# Fitting a minibinder to a Bdellovibrionales acyl-CoA thioesterase

The binder covers a patch of this thioesterase made up of strand residues R60 to F66 and R101, loop residues I59 and L67 to P69, and the helical phenylalanines F24 and F28.

Target: MSRVFETQITIKFRDADPAQIMYFGNLFSFAHDCFEEFIVAAGYAWKEWFRKGDYMIPIRHAESDFLSPFRPGETYDVSVTVAQIRDTSFQMKYVFSKEGRRHGVVTMVHAVLDSATMQKTPVPRELRDRLTPYVEASA

Starting binder, 87 residues: HHHHSGEVRVTVIEKDGVVQAVIIATDYMLEMPELGKGGKAAMWFIPLVDGKLSREDFRELAESARKFFDDPEVVEEVIRALRSLVQ

Structure prediction before any mutation:
Amino acid sequence: MSRVFETQITIKFRDADPAQIMYFGNLFSFAHDCFEEFIVAAGYAWKEWFRKGDYMIPIRHAESDFLSPFRPGETYDVSVTVAQIRDTSFQMKYVFSKEGRRHGVVTMVHAVLDSATMQKTPVPRELRDRLTPYVEASA
Amino acid sequence: HHHHSGEVRVTVIEKDGVVQAVIIATDYMLEMPELGKGGKAAMWFIPLVDGKLSREDFRELAESARKFFDDPEVVEEVIRALRSLVQ
């Protein structure tokens, strides 16, 4: 039975520029904020994670799909799941919704790299075990 | 309402004159009659080994672009940028 981490974000006035131009990067930033909450909920302390020092876990790829407008002052529900875990990477999925309407979907692929060589290295077993409960069921 | 308003951007990350990574970013907007403007955005962070992209990584990234974008012109621009980095 897969788990879903649920949280919320509130759009601040500055995030929705009065010029009415949608900032695509803002949705990535909101998703990353949710990721930080998720890793704590999954059982990691930031200090403990970074003490290993031999790995980097950058975002290798991100995609967003803007389905409905985000408005300043409004709060959106966010569902966080793991879409896929691969040998040297994992993919997070964030669904932003309000009152039954999907407003956006973000996916982010995190690569695991050796800090010295910048080469791919396997997802640490400890991390894989913490992510696995949140892996989406196959369709 | 099939129109494209974005572009592909390439950012090069260097250290001491040696390319370490490339960021490829693109976005485009679609007019959606019921919803106003919607759109898609994607970003790839591509660490390079000796300034080059492996063929395996190229295939994976190209497939990612084909799956995400409907517009073949956008896909072709992304693939062209990726191909220029291949070993």
């Amino acid at each position: 039975m897969s788990r879903v981490f649920e949280t919320q974000i509130t759009i601040k006035f500055r995030d929705a520029d009065p010029a009415q131009i949608m900032y695509f990067g803002n949705l990535f930033s909101f998703a990353h904020d949710c990721f930080e909450e998720f890793i704590v909920a999954a059982g990691y302390a930031w200090k403990e994670w970074f003490r290993k020092g031999d790995y980097m876990i950058p975002i290798r790829h991100a995609e967003s799909d803007f389905l409905s407008p985000f408005r300043p002052g409004e709060t959106y529900d966010v569902s966080v799941t793991v879409a896929q875990i691969r040998d040297t990477s994992f993919q997070m999925k964030y669904v932003f919704s309000k009152e039954g309407r999907r407003h956006g979907v973000v996916t982010m692929v995190h690569a695991v790299l050796d800090s010295a060589t910048m080469q791919k290295t396997p997802v640490p077993r400890e991390l894989r075990d913490r992510l696995t409960p949140y892996v989406e069921a196959s369709a | 309402h099939h129109h494209h308003s974005g572009e592909v951007r390439v950012t090069v990350i260097e250290k001491d004159g040696v390319v370490q990574a490339v960021i490829i970013a693109t976005d485009y907007m679609l007019e959606m009659p019921e919803l106003g403007k919607g759109g898609k955005a994607a970003m790839w962070f591509i660490p390079l080994v000796d300034g080059k992209l492996s063929r395996e990584d190229f295939r994976e990234l190209a497939e990612s672009a084909r799956k995400f974008f409907d517009d073949p012109e956008v896909v072709e621009e992304v693939i062209r940028a990726l191909r220029s980095l291949v070993q």

Nothing here is measured: all structures and effects on binding are computed. Each mutant is compared with the reference, the best design so far. Mutated residues belong to the binder, and their contact partners to the target.

## Mutant 1

Problem. The starting binder has no reliable placement on the target, so its contacts are unknown. After K40→S in strand 3, does predicted binding go down?

Solution. Yes, it goes down. The binder remains unplaced, so contacts offer no explanation.

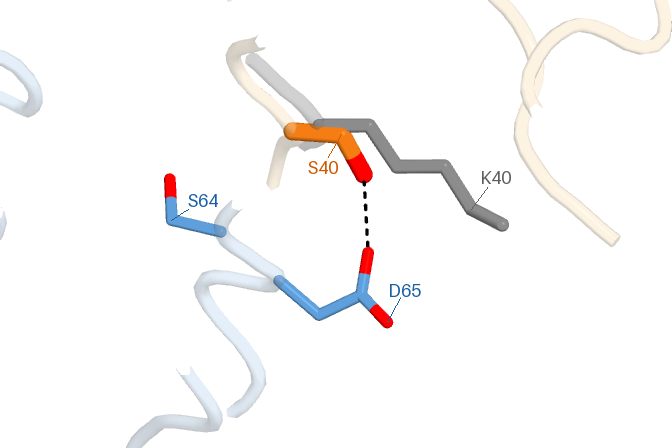
K40→S near target S64 and D65, with the old side chain gray, the new one orange and target residues blue. Only one of the repeated predictions is pictured each time, with dashes for its possible hydrogen bonds; only those that persist from model to model count as bonds in the text.

## Mutant 2

Problem. Would you expect A42→G and M43→V in strand 3, with D57→Y and E60→D in helix 1, to destabilise the complex?

Solution. Yes, the modelled complex is likely destabilised. Placement stays uncertain, though glycine may loosen the strand.

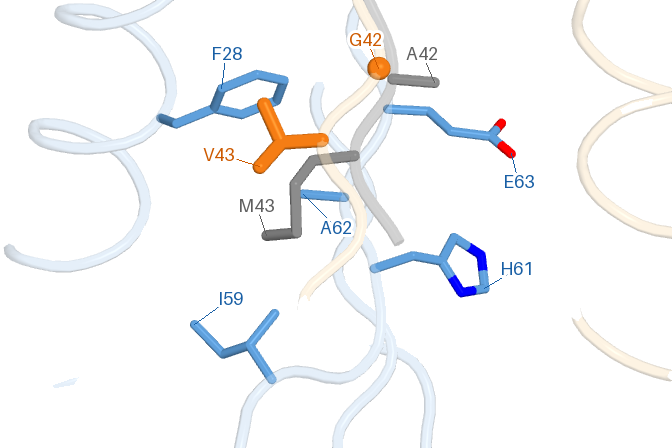
M43→V and A42→G near target F28 and H61 to E63.

## Mutant 3

Problem. State whether L35→Y in a loop, with A41→F in strand 3, is favourable or unfavourable for binding.

Solution. Unfavourable, by prediction. The added aromatic rings bring no definite binding mode.

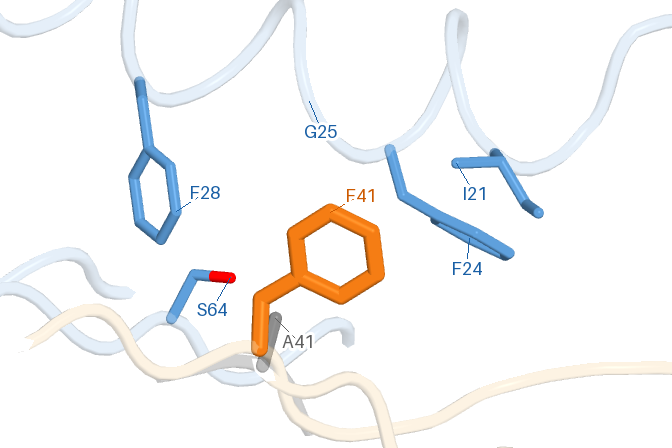
A41→F near target F24, F28 and S64.

## Mutant 4

Problem. Is the mutant with A41→I and A42→V going to bind worse?

Solution. Yes, it is predicted to. Branched side chains generally suit strands, but the binder still finds no clear position.

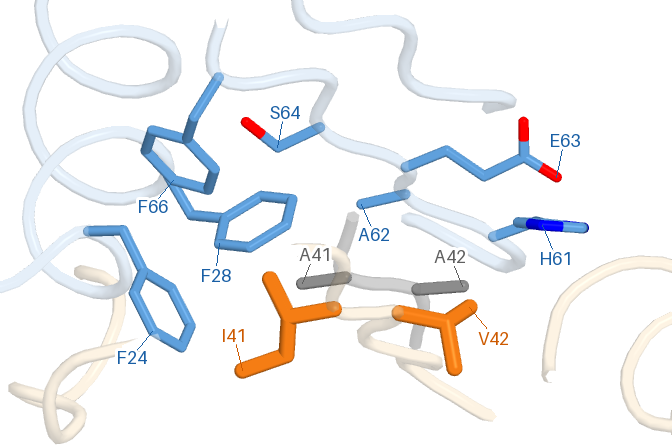
A41→I and A42→V near target F24, F28 and E63.

## Mutant 5

Problem. Do G39→W, A41→Y and M43→N in strand 3, with D57→E in helix 1, compromise binding?

Solution. Yes, computed binding is compromised. With docking unresolved, the cause is unclear and the start remains the reference.

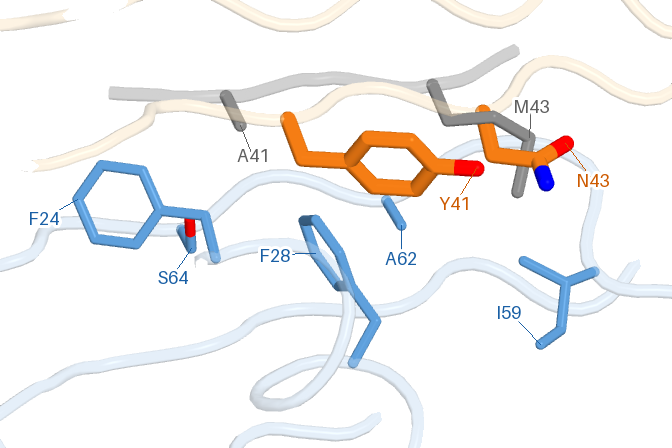
A41→Y and M43→N near target F24, F28 and A62.

## Mutant 6

Problem. Rate the combination of T26→V in strand 2, L35→D in the loop, M43→R in strand 3 and S64→Q in helix 1.

Solution. Most likely beneficial for predicted binding, and this becomes the reference. The binder now docks, with strand 3 paired along the target's strand. R43 lies against F28 and hydrogen-bonds to H61 and A62 through its backbone. D35 rests on P69 and forms a salt bridge with R101. Q64 grazes H61 and E63, while V26 makes no lasting contact. Charge pairing and arginine's long, partly nonpolar side chain may both help, but neither is tested alone.

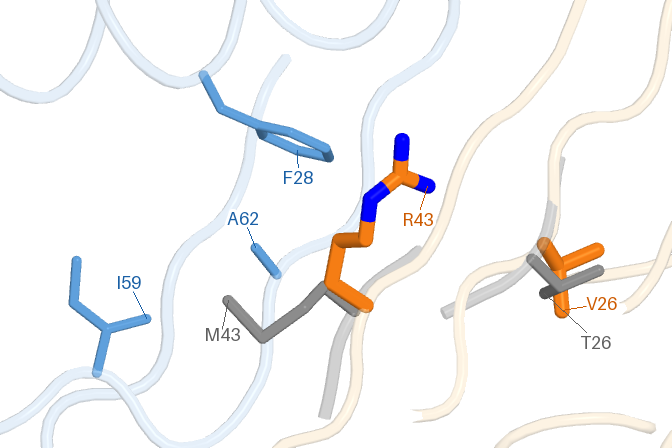
M43→R and T26→V, with target F28, I59 and A62.

## Mutant 7

Problem. In strand 3, G38 grazes F66, while G39, A41 and R43 pair with the backbone of F66, S64 and A62. A41 also touches F24 and F28, and R43 touches F28. After G38→F, G39→N, A41→S and R43→V, does predicted binding go down?

Solution. Yes, sharply. The binder loses its defined placement, perhaps because these changes together upset both strand pairing and nonpolar packing.

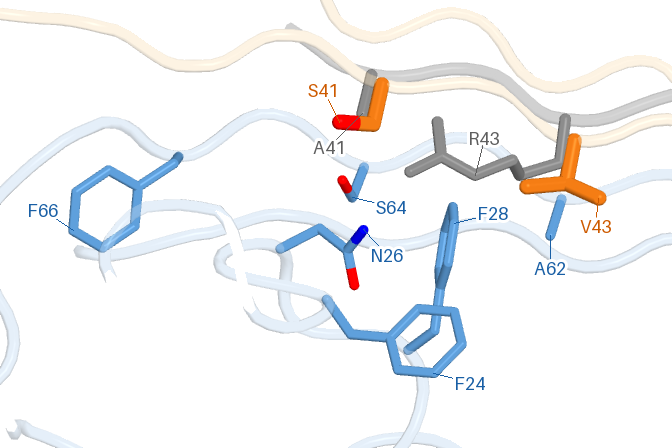
A41→S and R43→V near target F24, F28, A62 and S64.

## Mutant 8

Problem. Y28 in strand 2 only brushes F24. Would you expect Y28→V to destabilise the complex?

Solution. No, the modelled complex is likely stabilised, and V28 joins the reference. It also just brushes F24, and binder M32 loses its contact with L67. The contacts do not explain the gain; valine may suit the binder's own sheet.

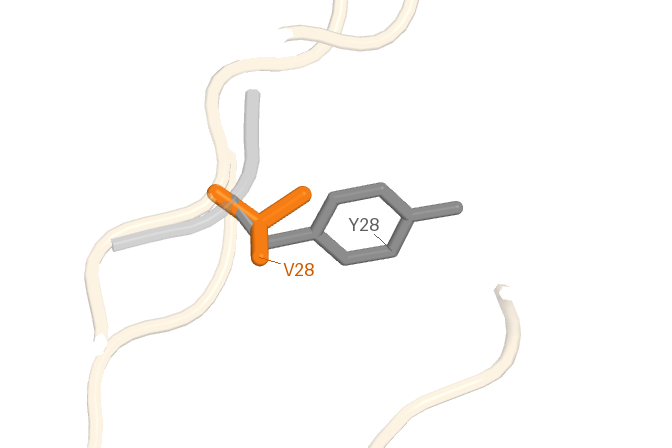
Y28→V, with no target residue close enough to draw.

## Mutant 9

Problem. F45 in strand 3 leans on R60 and pairs with its backbone. State whether F45→Q is favourable or unfavourable.

Solution. Neither; the prediction looks neutral and the reference stays. Q45 loses the packing but keeps the backbone bond, suggesting the ring is dispensable.

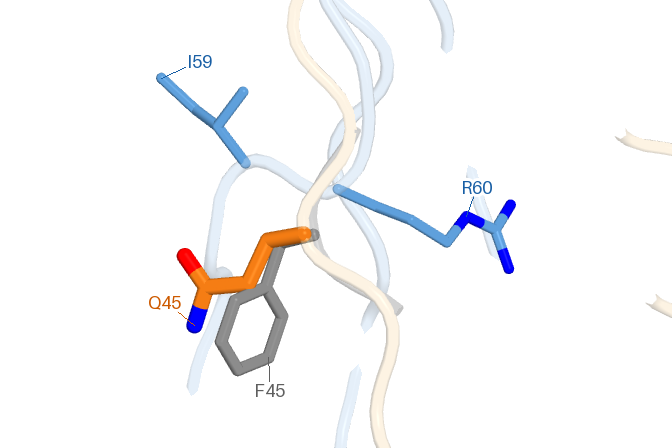
F45→Q beside target I59 and R60.

## Mutant 10

Problem. K40 lies against D65 and forms a salt bridge with it, while E60 in helix 1 bridges to R86. Is the mutant with K40→S and E60→D going to bind worse?

Solution. Yes, far worse in the prediction. S40 only skims F24, S64 and D65, and D60 holds no contact. Serine lacks the charge and aspartate probably the reach, but the two lost bridges cannot be weighed separately.

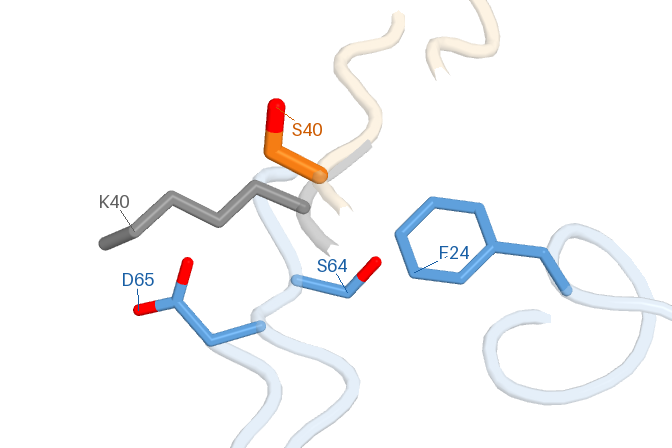
K40→S near target F24, S64 and D65.

## Mutant 11

Problem. Loop residue K37 grazes P69, and L61 in helix 1 has no regular partner. Do K37→R and L61→V compromise binding?

Solution. No, they strengthen predicted binding, and both enter the reference. Neither new residue holds a target contact, but binder Q64 now settles against H61, hinting at an indirect adjustment of helix 1.

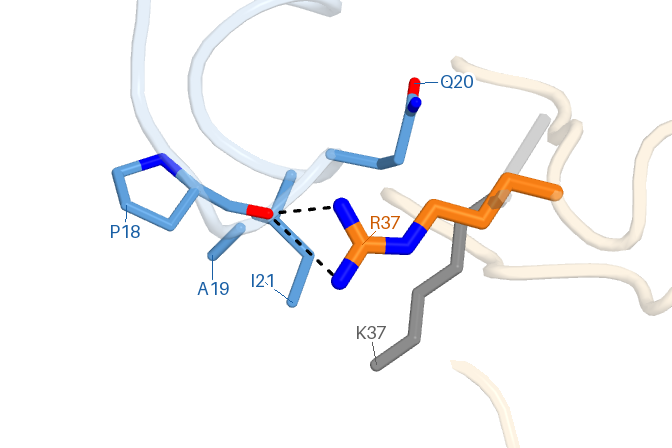
K37→R near target P18 to I21.

## Mutant 12

Problem. D27 in strand 2 rests on F24, which V28 brushes. A41 touches F24 and F28, and R43 touches F28. Rate D27→L, V28→L, A41→M and R43→L together.

Solution. Most likely harmful to predicted binding. L27 and M41 keep their predecessors' contacts, but L28 leaves F24, and L43 leaves F28 while keeping its backbone bonds. Extra hydrophobic bulk apparently does not improve the fit.

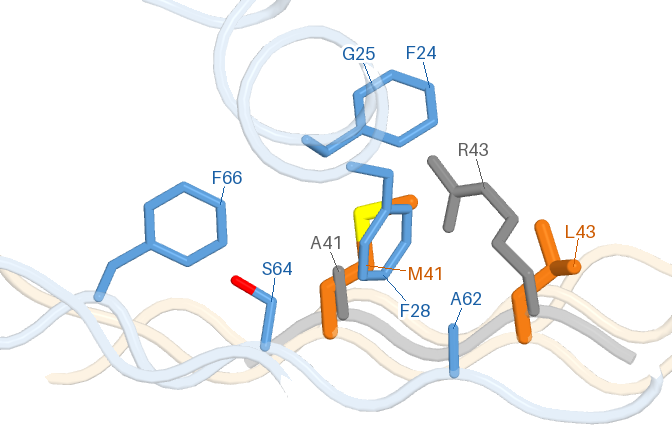
A41→M and R43→L near target F24, F28 and A62.

## Mutant 13

Problem. D27 touches F24, R37 has no regular partner, Q64 touches H61, and F68 in helix 1 covers E63 to D65. After D27→P, R37→W, Q64→M and F68→Y, does predicted binding go down?

Solution. Yes, it goes down. W37 spreads over F66 to P69, M64 keeps H61, and Y68 hydrogen-bonds to S64 and D65. However, P27 leaves F24, binder K40 loses D65, and A41 loses F28. The new contacts may come at the expense of the strand's fit.

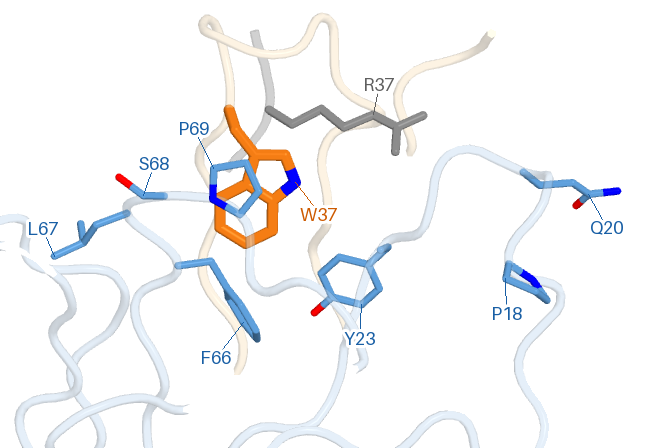
R37→W beside target F66 to P69.

## Mutant 14

Problem. V28 brushes F24, loop residue E34 bridges to R101, G39 pairs with F66, and F68 covers E63 to D65. Would you expect V28→P, E34→K, G39→P and F68→V to destabilise the complex?

Solution. Yes, the modelled complex is likely much less stable. Both prolines contact F24, which binder D27 and A41 lose, although P39 still pairs with F66. K34 loses R101, and V68 reaches only E63. Charge reversal, strand distortion and reduced coverage could all contribute.

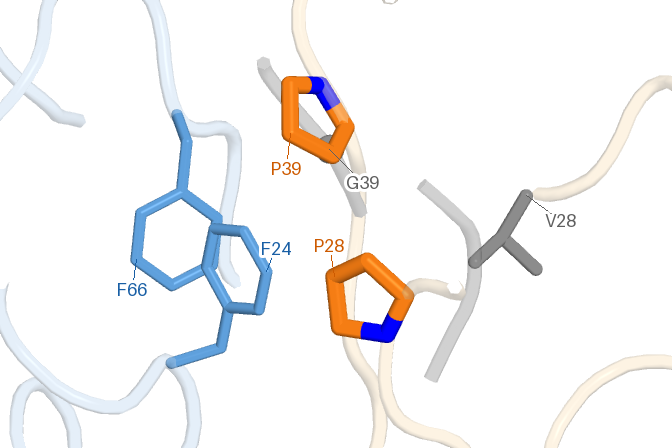
G39→P and V28→P near target F24 and F66.

## Mutant 15

Problem. D35 engages S68, P69 and R101; K40 bridges to D65; F45 leans on R60; and F68 covers E63 to D65. State whether D35→S, K40→R, F45→M and F68→Y together are favourable or unfavourable.

Solution. Neither; predicted binding looks level and the reference stays. S35 loses the R101 bridge, but R40 keeps the one to D65, M45 holds R60, and Y68 hydrogen-bonds to S64 and D65. Gains may offset losses, or D35's bridge may be expendable.

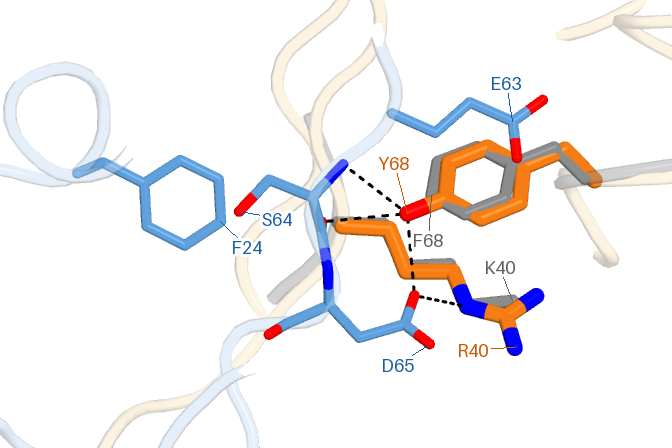
F68→Y and K40→R near target E63 to D65.

## Mutant 16

Problem. T11 in strand 1 has no regular partner. A41 touches F24 and F28, R43 touches F28, and W44 lies against H61 and hydrogen-bonds to it. Is the mutant with T11→A, A41→V, R43→L and W44→Y going to bind worse?

Solution. Yes, it is predicted to. A11 stays clear of the target, V41 adds F66, and L43 keeps F28 but loses its backbone bond to H61. Y44 hydrogen-bonds to E63 instead of H61. Binder A42 gains E63, while K67 nears the like-charged R86. Repulsion and looser bonding to H61 are possible causes.

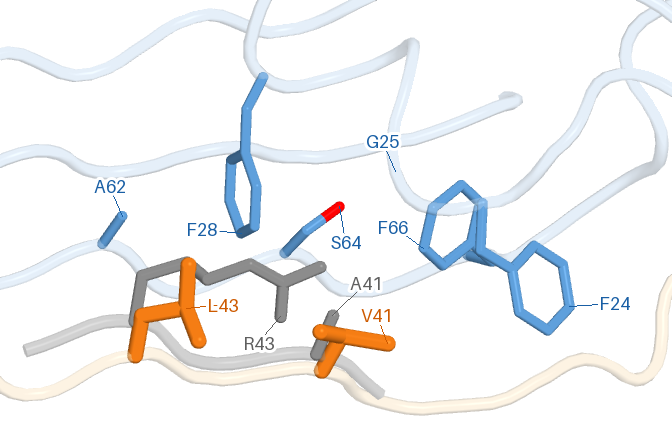
A41→V and R43→L near target F24, F28 and F66.

## Mutant 17

Problem. I79 in helix 2 has no lasting target contact. Does I79→V compromise binding?

Solution. No, predicted binding is intact, and the reference stays. V79 likewise has no partner, so the lost carbon probably matters little.

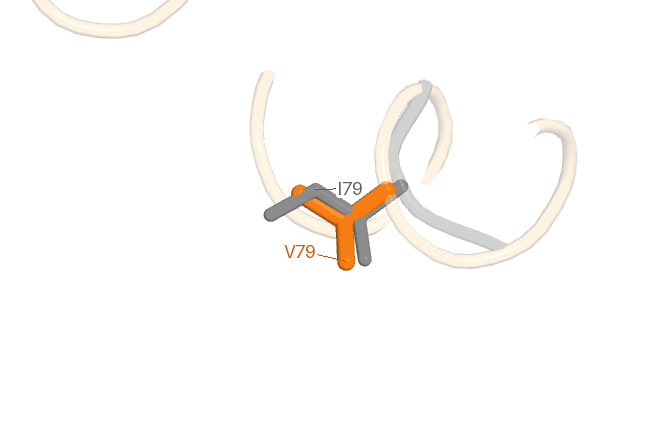
I79→V, with no target residue close enough to draw.

## What this target wants

The best design is mutant 11, carrying T26→V, Y28→V, L35→D, K37→R, M43→R, L61→V and S64→Q. Its interface is confidently modelled, and its predicted binding is far better than the start's.

Final binder: HHHHSGEVRVTVIEKDGVVQAVIIAVDVMLEMPEDGRGGKAARWFIPLVDGKLSREDFREVAEQARKFFDDPEVVEEVIRALRSLVQ

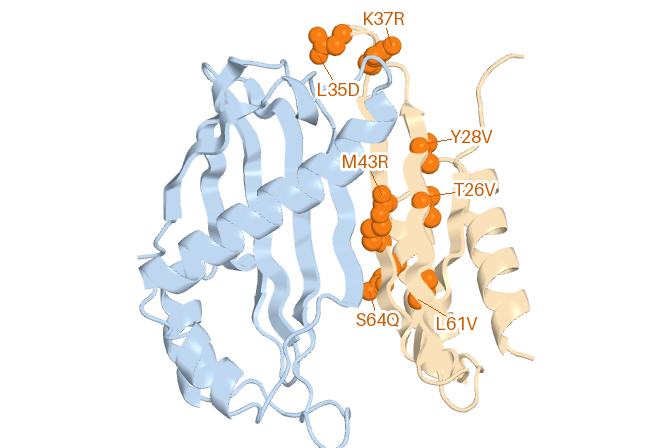
The final complex, with the target pale blue, the binder pale orange and side chains changed from the start as orange spheres.

The predictions favour a binder strand whose positions 39, 41, 43 and 45 pair with the backbone of target F66, S64, A62 and R60. Along it, they favour glycine at 39, a positive charge at 40 for D65, a small alanine at 41 against F24 and F28, arginine at 43 over F28, and tryptophan at 44 against H61. Position 45 tolerates glutamine or methionine.

Around that strand, the favoured design sets acidic residues at 34 and 35 near R101, D27 on F24, Q64 on H61, and an aromatic ring at 68 over E63 to D65. Valine is preferred to tyrosine at 28, the only gain traced to a single mutation.

The predictions argue against prolines in the contacting strands, extra bulk at 41, valine or leucine at 43, and removing the charges at 34 or 40. Most of these warnings come from combined mutations, so each position's share remains uncertain.